Target, a putative anti-sigma-factor antagonist from Alphaproteobacteria: MSITLSVQSAGNVATVVVRGALTSDTQTAFKQQVEPVLSNPSVSKIKLDFSGLQSIEAASSGMLMFLSATAKSKNKSLGVSNANQQVLAVMHKANLGKVLEIA

Starting antibody Fv: VH: QVQLVQSGAEVKKPGSSVKVSCKASGYISSLDLINWVRQAPGQGLEWMGWILLAFGFTYYNPKFKGRVTITADKSTSTAYMELSSLRSEDTAVYYCARGDLGDDDFYWGQGTTVTVSS VL: DIVMTQSPDSLAVSLGERATINCRSSQSVLDSFGYNDLEWYQQKPGQPPKLLIYKASNRASGVPDRFSGSGSGTDFTLTISSLQAEDVAVYYCFHDGPFTLTFGGGTKVEIK

Here is the predicted structure of the unmutated complex.
């Protein structure tokens, strides 16, 4: 299973459309593809669009915590939208509502 | 069952450093955070920082930024907190506490007394 | 940065009477899923803190029914409905927040 990201910018908001699955095998590639957005000084809000994300392994939920903490340290917000029921269930169980804006 | 065992008490001189260890037993997951919290005699609890064990990522209380370093050794399931440039005000019991992201409880170590005196 | 303010600093209550401890946060402690990230801890001398209440109102395992938590957002209350001798301790409210942990100043509860 692979993971790919497409970035769409509008002003200070970057929407990152995520396709594939977030697993122990794909989380490094996911992190590497998000990094340019986290480092972009014109971006203050990052929205992860999970409409194409089929699944997330529970063990990979820490990656979302890591990305959220990184965004916070750079004065950016990180949110998630359009997650399917399996992904939402994992996010609920991992208490990710503490660290993510979820829509 | 998670257990946290901390290193023993330390007596230190002002200006020196202390490194406290916290060994976790049981399964280490990508969700595990090890927090460091201290309590001066007769005072409240004060959070110092945490480490996300699976990724080695740390987050510090700004009050301690520059003096505290939190590290981990995944092969031994051990987290470390090093506090430098010690002052008498750093005399406290230092606790590690393990919080899994999916868990609403903290599992606390027994505490390590650090005494800073000349 | 969030500030947790407890009141009172100390409280003397007769055995069998109600004890009430208040905690106020400078910002809402609600998360994106609507949970209040607010806990209550009991600490006796020489011991690490012991969890009493999590998510503002849920009793931790083994905690007697006389302990209850209430409130939402910024204002929270720990109630001990009938104080027992073993309840003499310091009580802390605690925000397990998105990236930081913030403790209230503590409330010392004593027998009157």
């Amino acid at each position: 299973m692979s993971i790919t990201l497409s970035v769409q910018s509008a002003g200070n908001v970057a929407t990152v459309v995520v396709r594939g699955a977030l697993t122990s095998d794909t989380q490094t590639a996911f992190k590497q593809q998000v990094e340019p957005v986290l480092s972009n000084p014109s971006v203050s809000k990052i929205k992860l669009d999970f409409s194409g994300l089929q699944s997330i392994e529970a063990a990979s939920s820490g990656m979302l915590m890591f990305l959220s903490a990184t965004a916070k340290s750079k004065n950016k917000s990180l949110g998630v939208s359009n997650a399917n029921q399996q992904v939402l269930a994992v996010m609920h169980k991992a208490n990710l509502g503490k660290v993510l804006e979820i829509a | 069952q998670v257990q946290l065992v901390q290193s023993g008490a330390e007596v230190k001189k002002p200006g020196s450093s202390v490194k406290v260890s916290c060994k976790a037993s049981g399964y280490i997951s990508s969700l595990d955070l090890i927090n460091w919290v201290r309590q001066a005699p007769g005072q409240g609890l004060e959070w110092m920082g945490w480490i996300l064990l699976a990724f080695g990522f740390t987050y510090y209380n700004p009050k301690f930024k520059g003096r505290v370093t939190i590290t981990a050794d995944k092969s031994t399931s051990t987290a470390y907190m090093e506090l430098s440039s010690l002052r008498s005000e750093d005399t406290a019991v230092y606790y590690c506490a393990r919080g899994d992201l999916g868990d609403d409880d903290f599992y606390w170590g027994q505490g390590t007394t650090v005494t800073v005196s000349s | 940065d969030i500030v947790m303010t407890q009141s009172p600093d100390s409280l003397a209550v007769s055995l069998g009477e109600r004890a009430t401890i208040n905690c106020r946060s400078s910002q809402s402690v609600l998360d994106s899923f609507g949970y209040n990230d607010l806990e209550w801890y009991q600490q006796k001398p020489g011991q690490p803190p012991k969890l009493l209440i999590y998510k503002a109102s849920n009793r931790a395992s083994g905690v007697p029914d006389r302990f209850s938590g209430s409130g939402s957002g910024t204002d929270f209350t720990l109630t001990i409905s009938s104080l027992q001798a073993e309840d003499v301790a310091v009580y802390y409210c605690f925000h397990d927040g998105p990236f930081t942990l913030t403790f209230g100043g503590g409330t010392k509860v004593e027998i009157k």

The site is mostly helical. The heavy chain meets the target from A59 to A69 and reaches over to N95, while the light chain covers S68 to K72 and M91 to I102. Binder residues carry the prefix H: or L: and are numbered sequentially along each chain; residues without a colon, such as H92 or L100, are the target's. All structures and binding outcomes here are computed, and none has been checked by experiment. Each mutant is built on the incumbent, the best design so far, and compared with it.

Can the H:F55Y/L:Y35D mutant out-bind the starting design? Yes, it is predicted to. In CDR-H2, H:F55 rests against G62 and M63. Tyrosine keeps both contacts, adds F66 and hydrogen-bonds to the M63 backbone. In CDR-L1, L:Y35 only grazes H92, whereas aspartate forms a hydrogen bond with it, and nearby L:F33 now reaches L88. Each mutation adds a plausible polar anchor, so the credit cannot be divided. Both are carried forward.

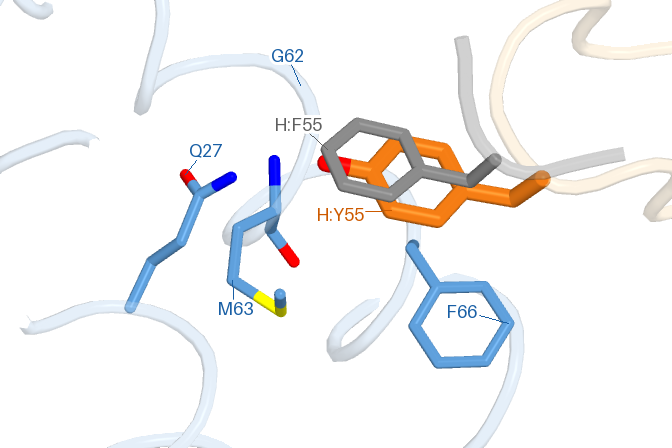
H:F55Y beside Q27, G62, M63 and F66, with the old side chain gray, the new one orange and target residues blue. Each close-up shows one of several predicted models, with close polar atoms joined by dashes; a bond that most other predictions lack is treated as absent in the text.

What does L:D31W/L:K55Q/L:D96E do to predicted affinity? It lowers it sharply. In the incumbent, L:D31 of CDR-L1 lies against G97 and K98, L:K55 of CDR-L2 hydrogen-bonds to N95, and L:D96 of CDR-L3 forms a salt bridge with K98. The mutant has no reliable pose, so its contacts cannot be read. A bulky tryptophan may crowd this stretch, but any of the three mutations could be responsible.

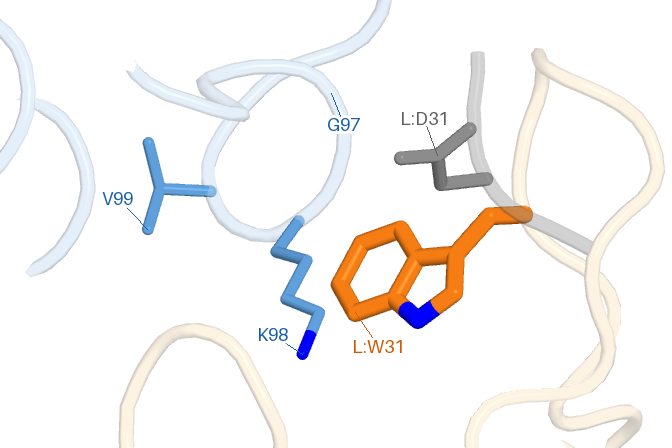
L:D31W with target residues G97, K98 and V99.

If H:L31S/L:S32K/L:D96E were made, would you expect a stronger or weaker binder? Much weaker, again with no dependable model of the complex. The mutant trims a hydrophobic CDR-H1 residue that lies on S61, lengthens the acid paired with K98, and replaces L:S32. That small serine nestles against G97, E101 and I102 and hydrogen-bonds to the backbone of G97, L100 and I102, a fit that lysine probably cannot copy. L:D96E is shared with the previous mutant, though, so it is also a suspect.

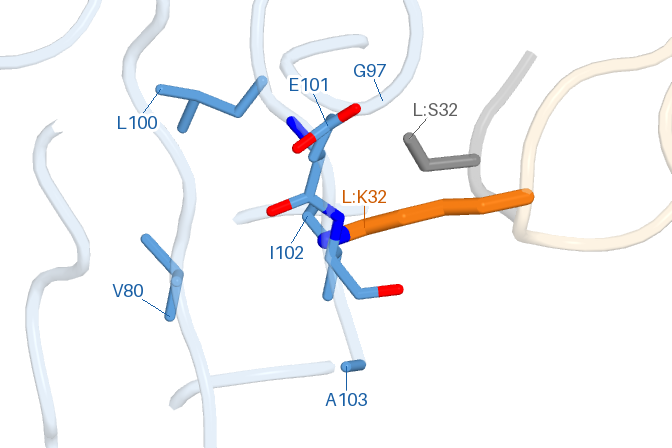
L:S32K laid onto the earlier design's pose, with V80, G97, L100, E101, I102 and A103.

Would H:T58S/L:V29L/L:D96N be a gain or a loss for binding? A predicted gain. Neither H:58 in CDR-H2 nor L:29 in CDR-L1 touches the target steadily, before or after. At L:96, the salt bridge with K98 gives way to a backbone hydrogen bond with the same lysine. This position apparently need not be charged, although the gain could also come from the other two mutations adjusting their loops. All three join the incumbent.

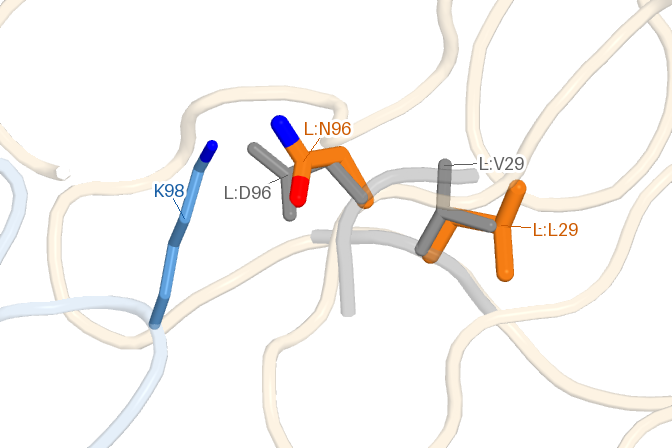
L:D96N and L:V29L, with the target's K98.

Can the H:L31I mutant out-bind the incumbent? No, the prediction is a tie. Leucine here now sits against G62 and A94, while isoleucine, branched closer to the backbone, touches S61 instead. One modest contact patch seems to be worth about as much as the other, and the leucine stays.

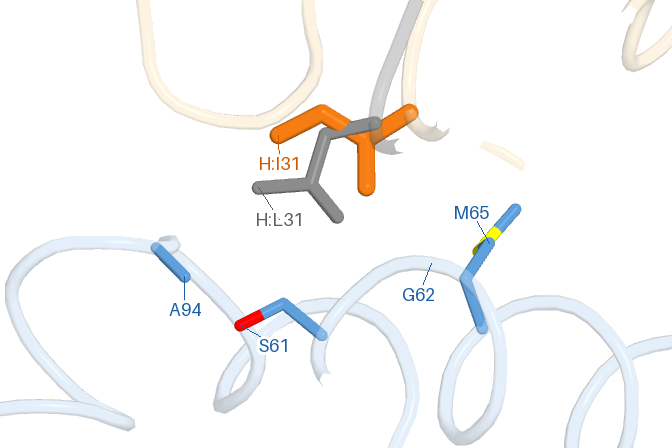
H:L31I among S61, G62, M65 and A94.

What does H:G102I/L:F99E do to computed affinity? It lowers it a great deal. In CDR-H3, isoleucine at H:102 only brushes K93, A94 and N95, as glycine does, and adds a faint touch on A58. The visible change is in CDR-L3, where the ring of L:F99 covers S68, A69, K72 and V99. Glutamate keeps only K72, with which it forms a salt bridge. An exposed ion pair is probably poor compensation for that broad packing, though losing glycine's flexibility may also matter.

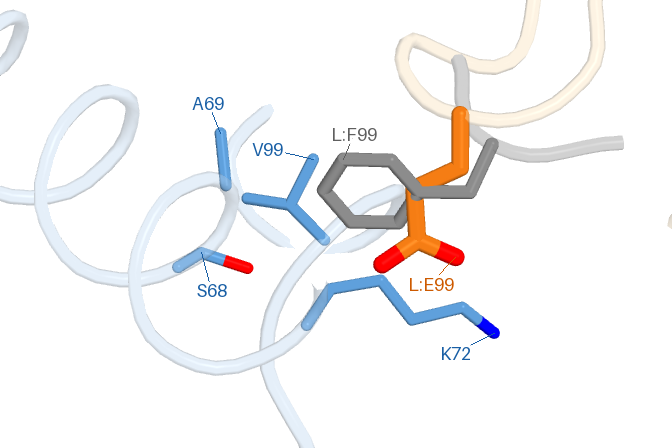
L:F99E with S68, A69, K72 and V99.

If H:Y55L/L:D31S/L:D37R were made, would the modelled binder be stronger or weaker? Far weaker. Leucine at H:55 scarcely reaches G62, M63 and F66 and lacks tyrosine's hydrogen bond. Its neighbors loosen too, with H:L52 leaving F66 and H:F57 leaving T70. In CDR-L1, serine at L:31 keeps G97 and adds K98, while arginine at L:37 gains a hydrogen bond to N95 but puts a positive charge where an acid lay against K98. The weakened CDR-H2 packing and the charge reversal are both plausible causes.

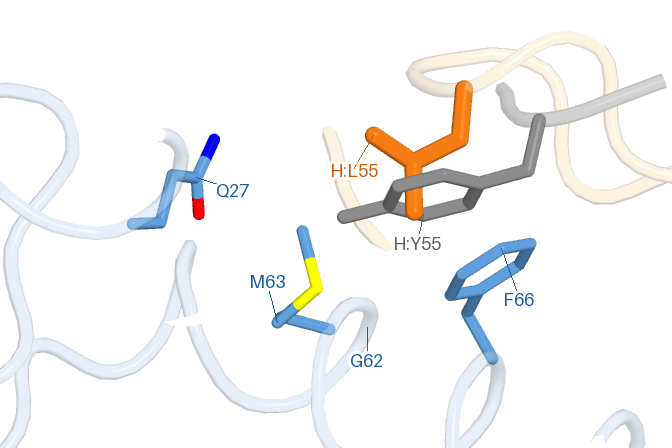
H:Y55L with Q27, G62, M63 and F66.

Would L:T100S be a gain or a loss? A gain in predicted binding. Neither threonine nor serine at this CDR-L3 position makes a lasting contact with the target, so the contacts do not explain the result. Removing a methyl group might help the loop present the adjacent L:F99, but that is conjecture. The serine is carried forward.

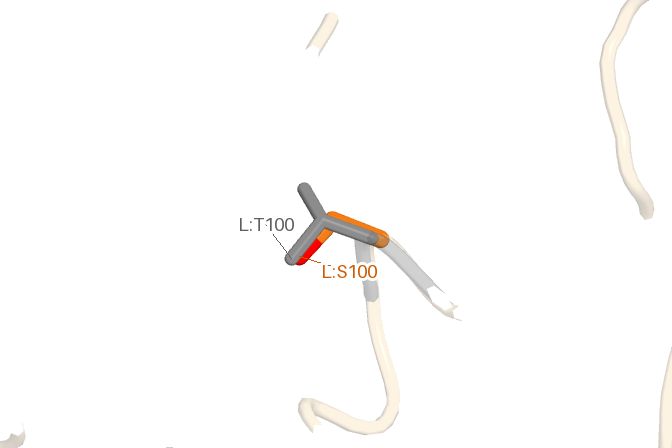
L:T100S, with no target residue near enough to be drawn.

Can the H:L101M/H:D103V mutant out-bind the incumbent? No, it is predicted to fall far short. H:L101 anchors CDR-H3 by leaning on M65 and N95 and making a backbone hydrogen bond to N95, which H:D103 merely skims. In the mutant, neither new residue holds a steady contact and the antibody adopts a different pose. Methionine is hydrophobic too, so leucine's particular shape may matter, or the valine may disturb the loop.

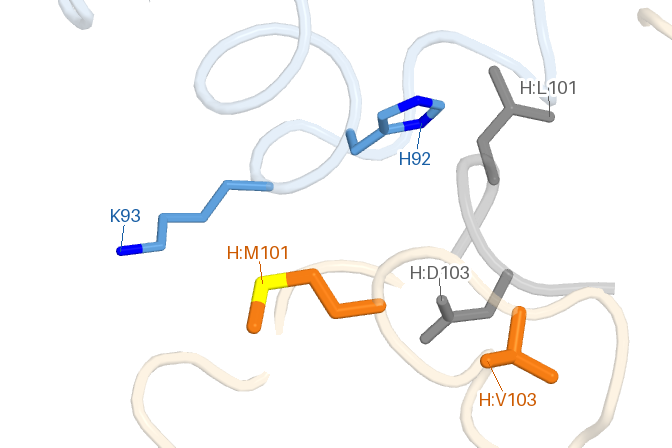
H:L101M/H:D103V near H92 and K93, with the old binder laid onto the new pose.

What does H:Y55P/H:D104N/L:S32Y do to predicted affinity? It cuts it heavily. Proline at H:55 retains only F66. H:D104 in CDR-H3 has a salt bridge with K98 in the incumbent, and neutral asparagine loses it, keeping just a light touch on N95. Tyrosine at L:32 reaches L88, I102 and A103 but gives up the serine's hydrogen bonds to G97 and L100. CDR-H1 also lets go of G62 and A94. With three anchors altered together, no single mutation can take the blame.

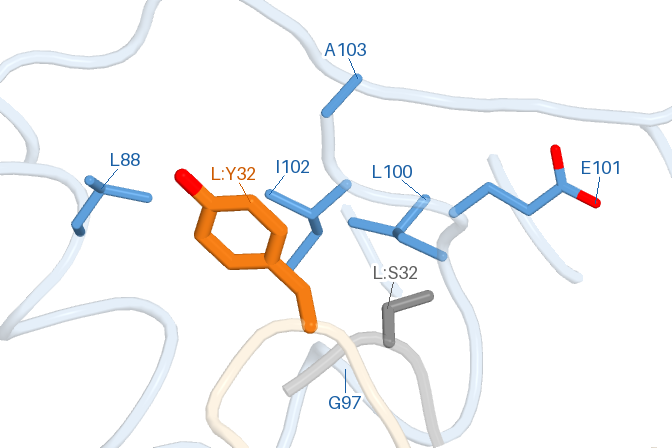
L:S32Y with L88, G97, L100, E101, I102 and A103.

If H:L52G/L:D31L/L:F33Y were made, would you expect stronger or weaker binding? Much weaker. Glycine at H:52 has no side chain to replace leucine's packing on M65 and F66, and leucine at L:31 shifts from G97 to K98. L:F33 fits among L88, M91, H92, G97 and I102, whereas tyrosine keeps only H92 and G97, perhaps because its hydroxyl is unwelcome in this largely nonpolar patch. L:D37 gains a salt bridge with K98, but H:D104 loses its own, and the hydrogen bonds from H:S30 to G62 and from the L:S32 backbone to G97 disappear.

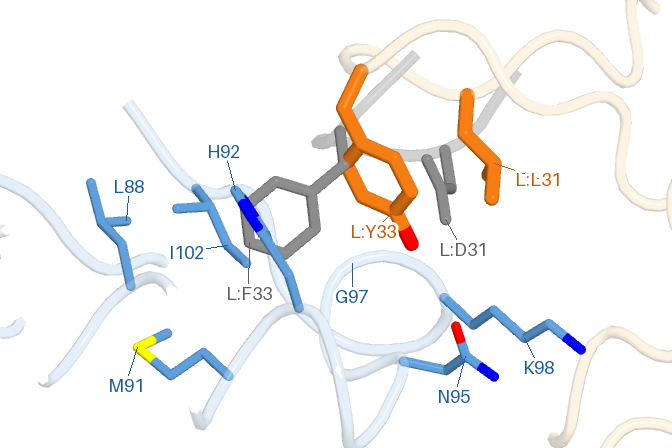
L:F33Y and L:D31L with L88, M91, H92, N95, G97, K98 and I102.

Would H:S30I be a gain or a loss? Neither, by prediction. This CDR-H1 serine hydrogen-bonds to the backbone of A59 and G62, and isoleucine trades those bonds for packing on A59. H:L101 also loses its packing on N95, and L:P98 its contact with M65. The tie suggests that the serine's bonds are replaceable, but the incumbent stands.

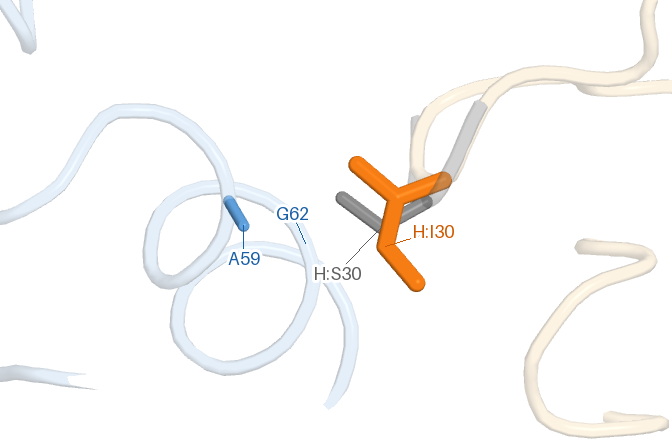
H:S30I next to A59 and G62.

Can the L:D37E mutant out-bind the incumbent? No, the two are predicted to be about level. Aspartate already lies against K98, and the longer glutamate keeps that contact while adding a salt bridge. H:D104 pairs with this lysine in the incumbent, so a second acidic partner may have little to offer. The aspartate remains.

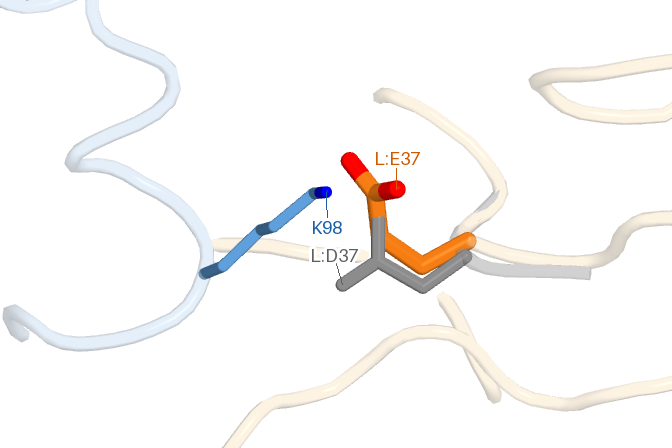
L:D37E beside the target's K98.

What does H:L101R do to modelled affinity? It lowers it steeply. Arginine keeps the backbone hydrogen bond to N95 and adds another to that residue's backbone, but it loses leucine's packing on M65 and N95 and brings a positive charge close to K98. Elsewhere, the H:S30 bond to G62, the H:F57 contact with T70 and the L:K55 bond to N95 are lost. This mutation acts alone, so the position clearly matters. Lost hydrophobic fit and charge repulsion are the likely reasons.

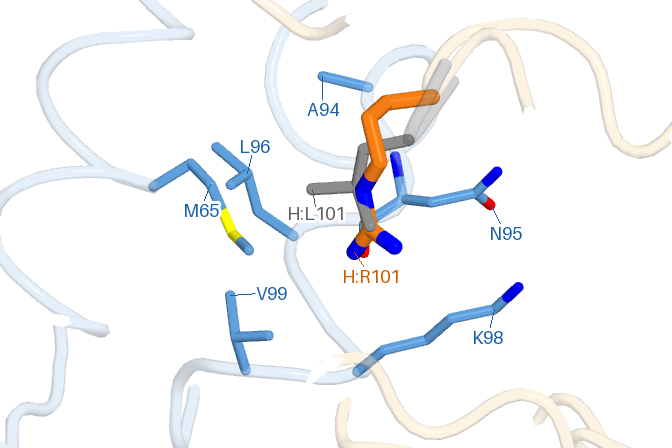
H:L101R with M65, A94, N95, L96, K98 and V99.

If H:L33F/L:F33D/L:D35T were made, would the predicted binder be stronger or weaker? Far weaker, with no trustworthy pose to inspect. The mutant enlarges a CDR-H1 leucine that rests on M65, replaces the ring lying against L88, M91 and I102 with an acid, and removes the aspartate that bonds to H92. Placing a charge in that nonpolar patch looks costly, but the three effects cannot be separated.

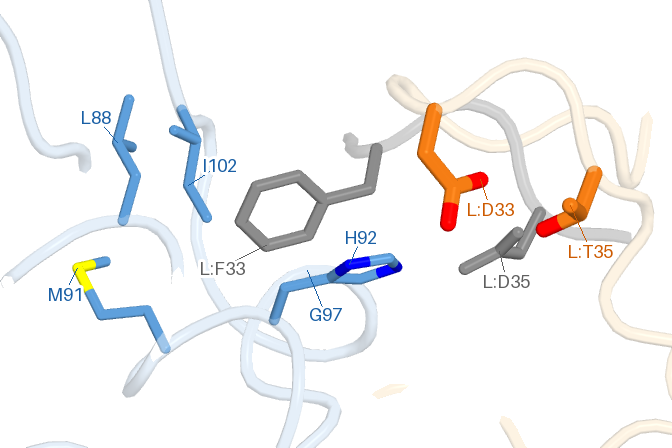
L:F33D and L:D35T laid onto the earlier design's pose, with L88, M91, H92, G97 and I102.

The best design overall is the incumbent established by L:T100S. It carries H:F55Y/H:T58S/L:V29L/L:Y35D/L:D96N/L:T100S, has a confidently modelled interface, and is predicted to bind far better than the starting antibody.

Its sequence: VH: QVQLVQSGAEVKKPGSSVKVSCKASGYISSLDLINWVRQAPGQGLEWMGWILLAYGFSYYNPKFKGRVTITADKSTSTAYMELSSLRSEDTAVYYCARGDLGDDDFYWGQGTTVTVSS VL: DIVMTQSPDSLAVSLGERATINCRSSQSLLDSFGDNDLEWYQQKPGQPPKLLIYKASNRASGVPDRFSGSGSGTDFTLTISSLQAEDVAVYYCFHNGPFSLTFGGGTKVEIK

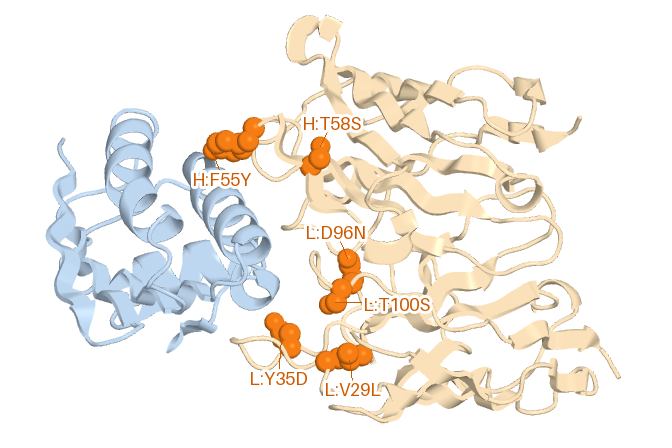
The final complex, with the target pale blue, the binder pale orange and side chains that differ from the start shown as orange spheres.

The predictions favor a binder that covers the target's G62 to K72 helix with hydrophobic side chains. That means leucines at H:33, H:52 and H:101 and tryptophan at H:50 around M65, tyrosine at H:55 to pack on F66 and bond to the M63 backbone, and phenylalanines at H:57 and L:99 around A69. A second nonpolar patch, formed by L88, M91 and I102, suits phenylalanine at L:33. Of these, only H:101 is tested alone, so the others rest on contacts and combined mutations.

Among the polar positions, the models favor a small serine at L:32 against the G97 to I102 backbone, aspartate at L:35 for H92, lysine at L:55 for N95, and acids at H:104 and L:37 near K98, with neutral asparagine serving at L:96. H:30, H:31 and L:37 each tolerate the single substitution tried, and small changes away from the contacts, as at L:100, can help. The predictions argue against positive charge near K98, bulk at L:32, shrinking the CDR-H2 side chains, and trading broad hydrophobic packing for an extra salt bridge or hydrogen bond.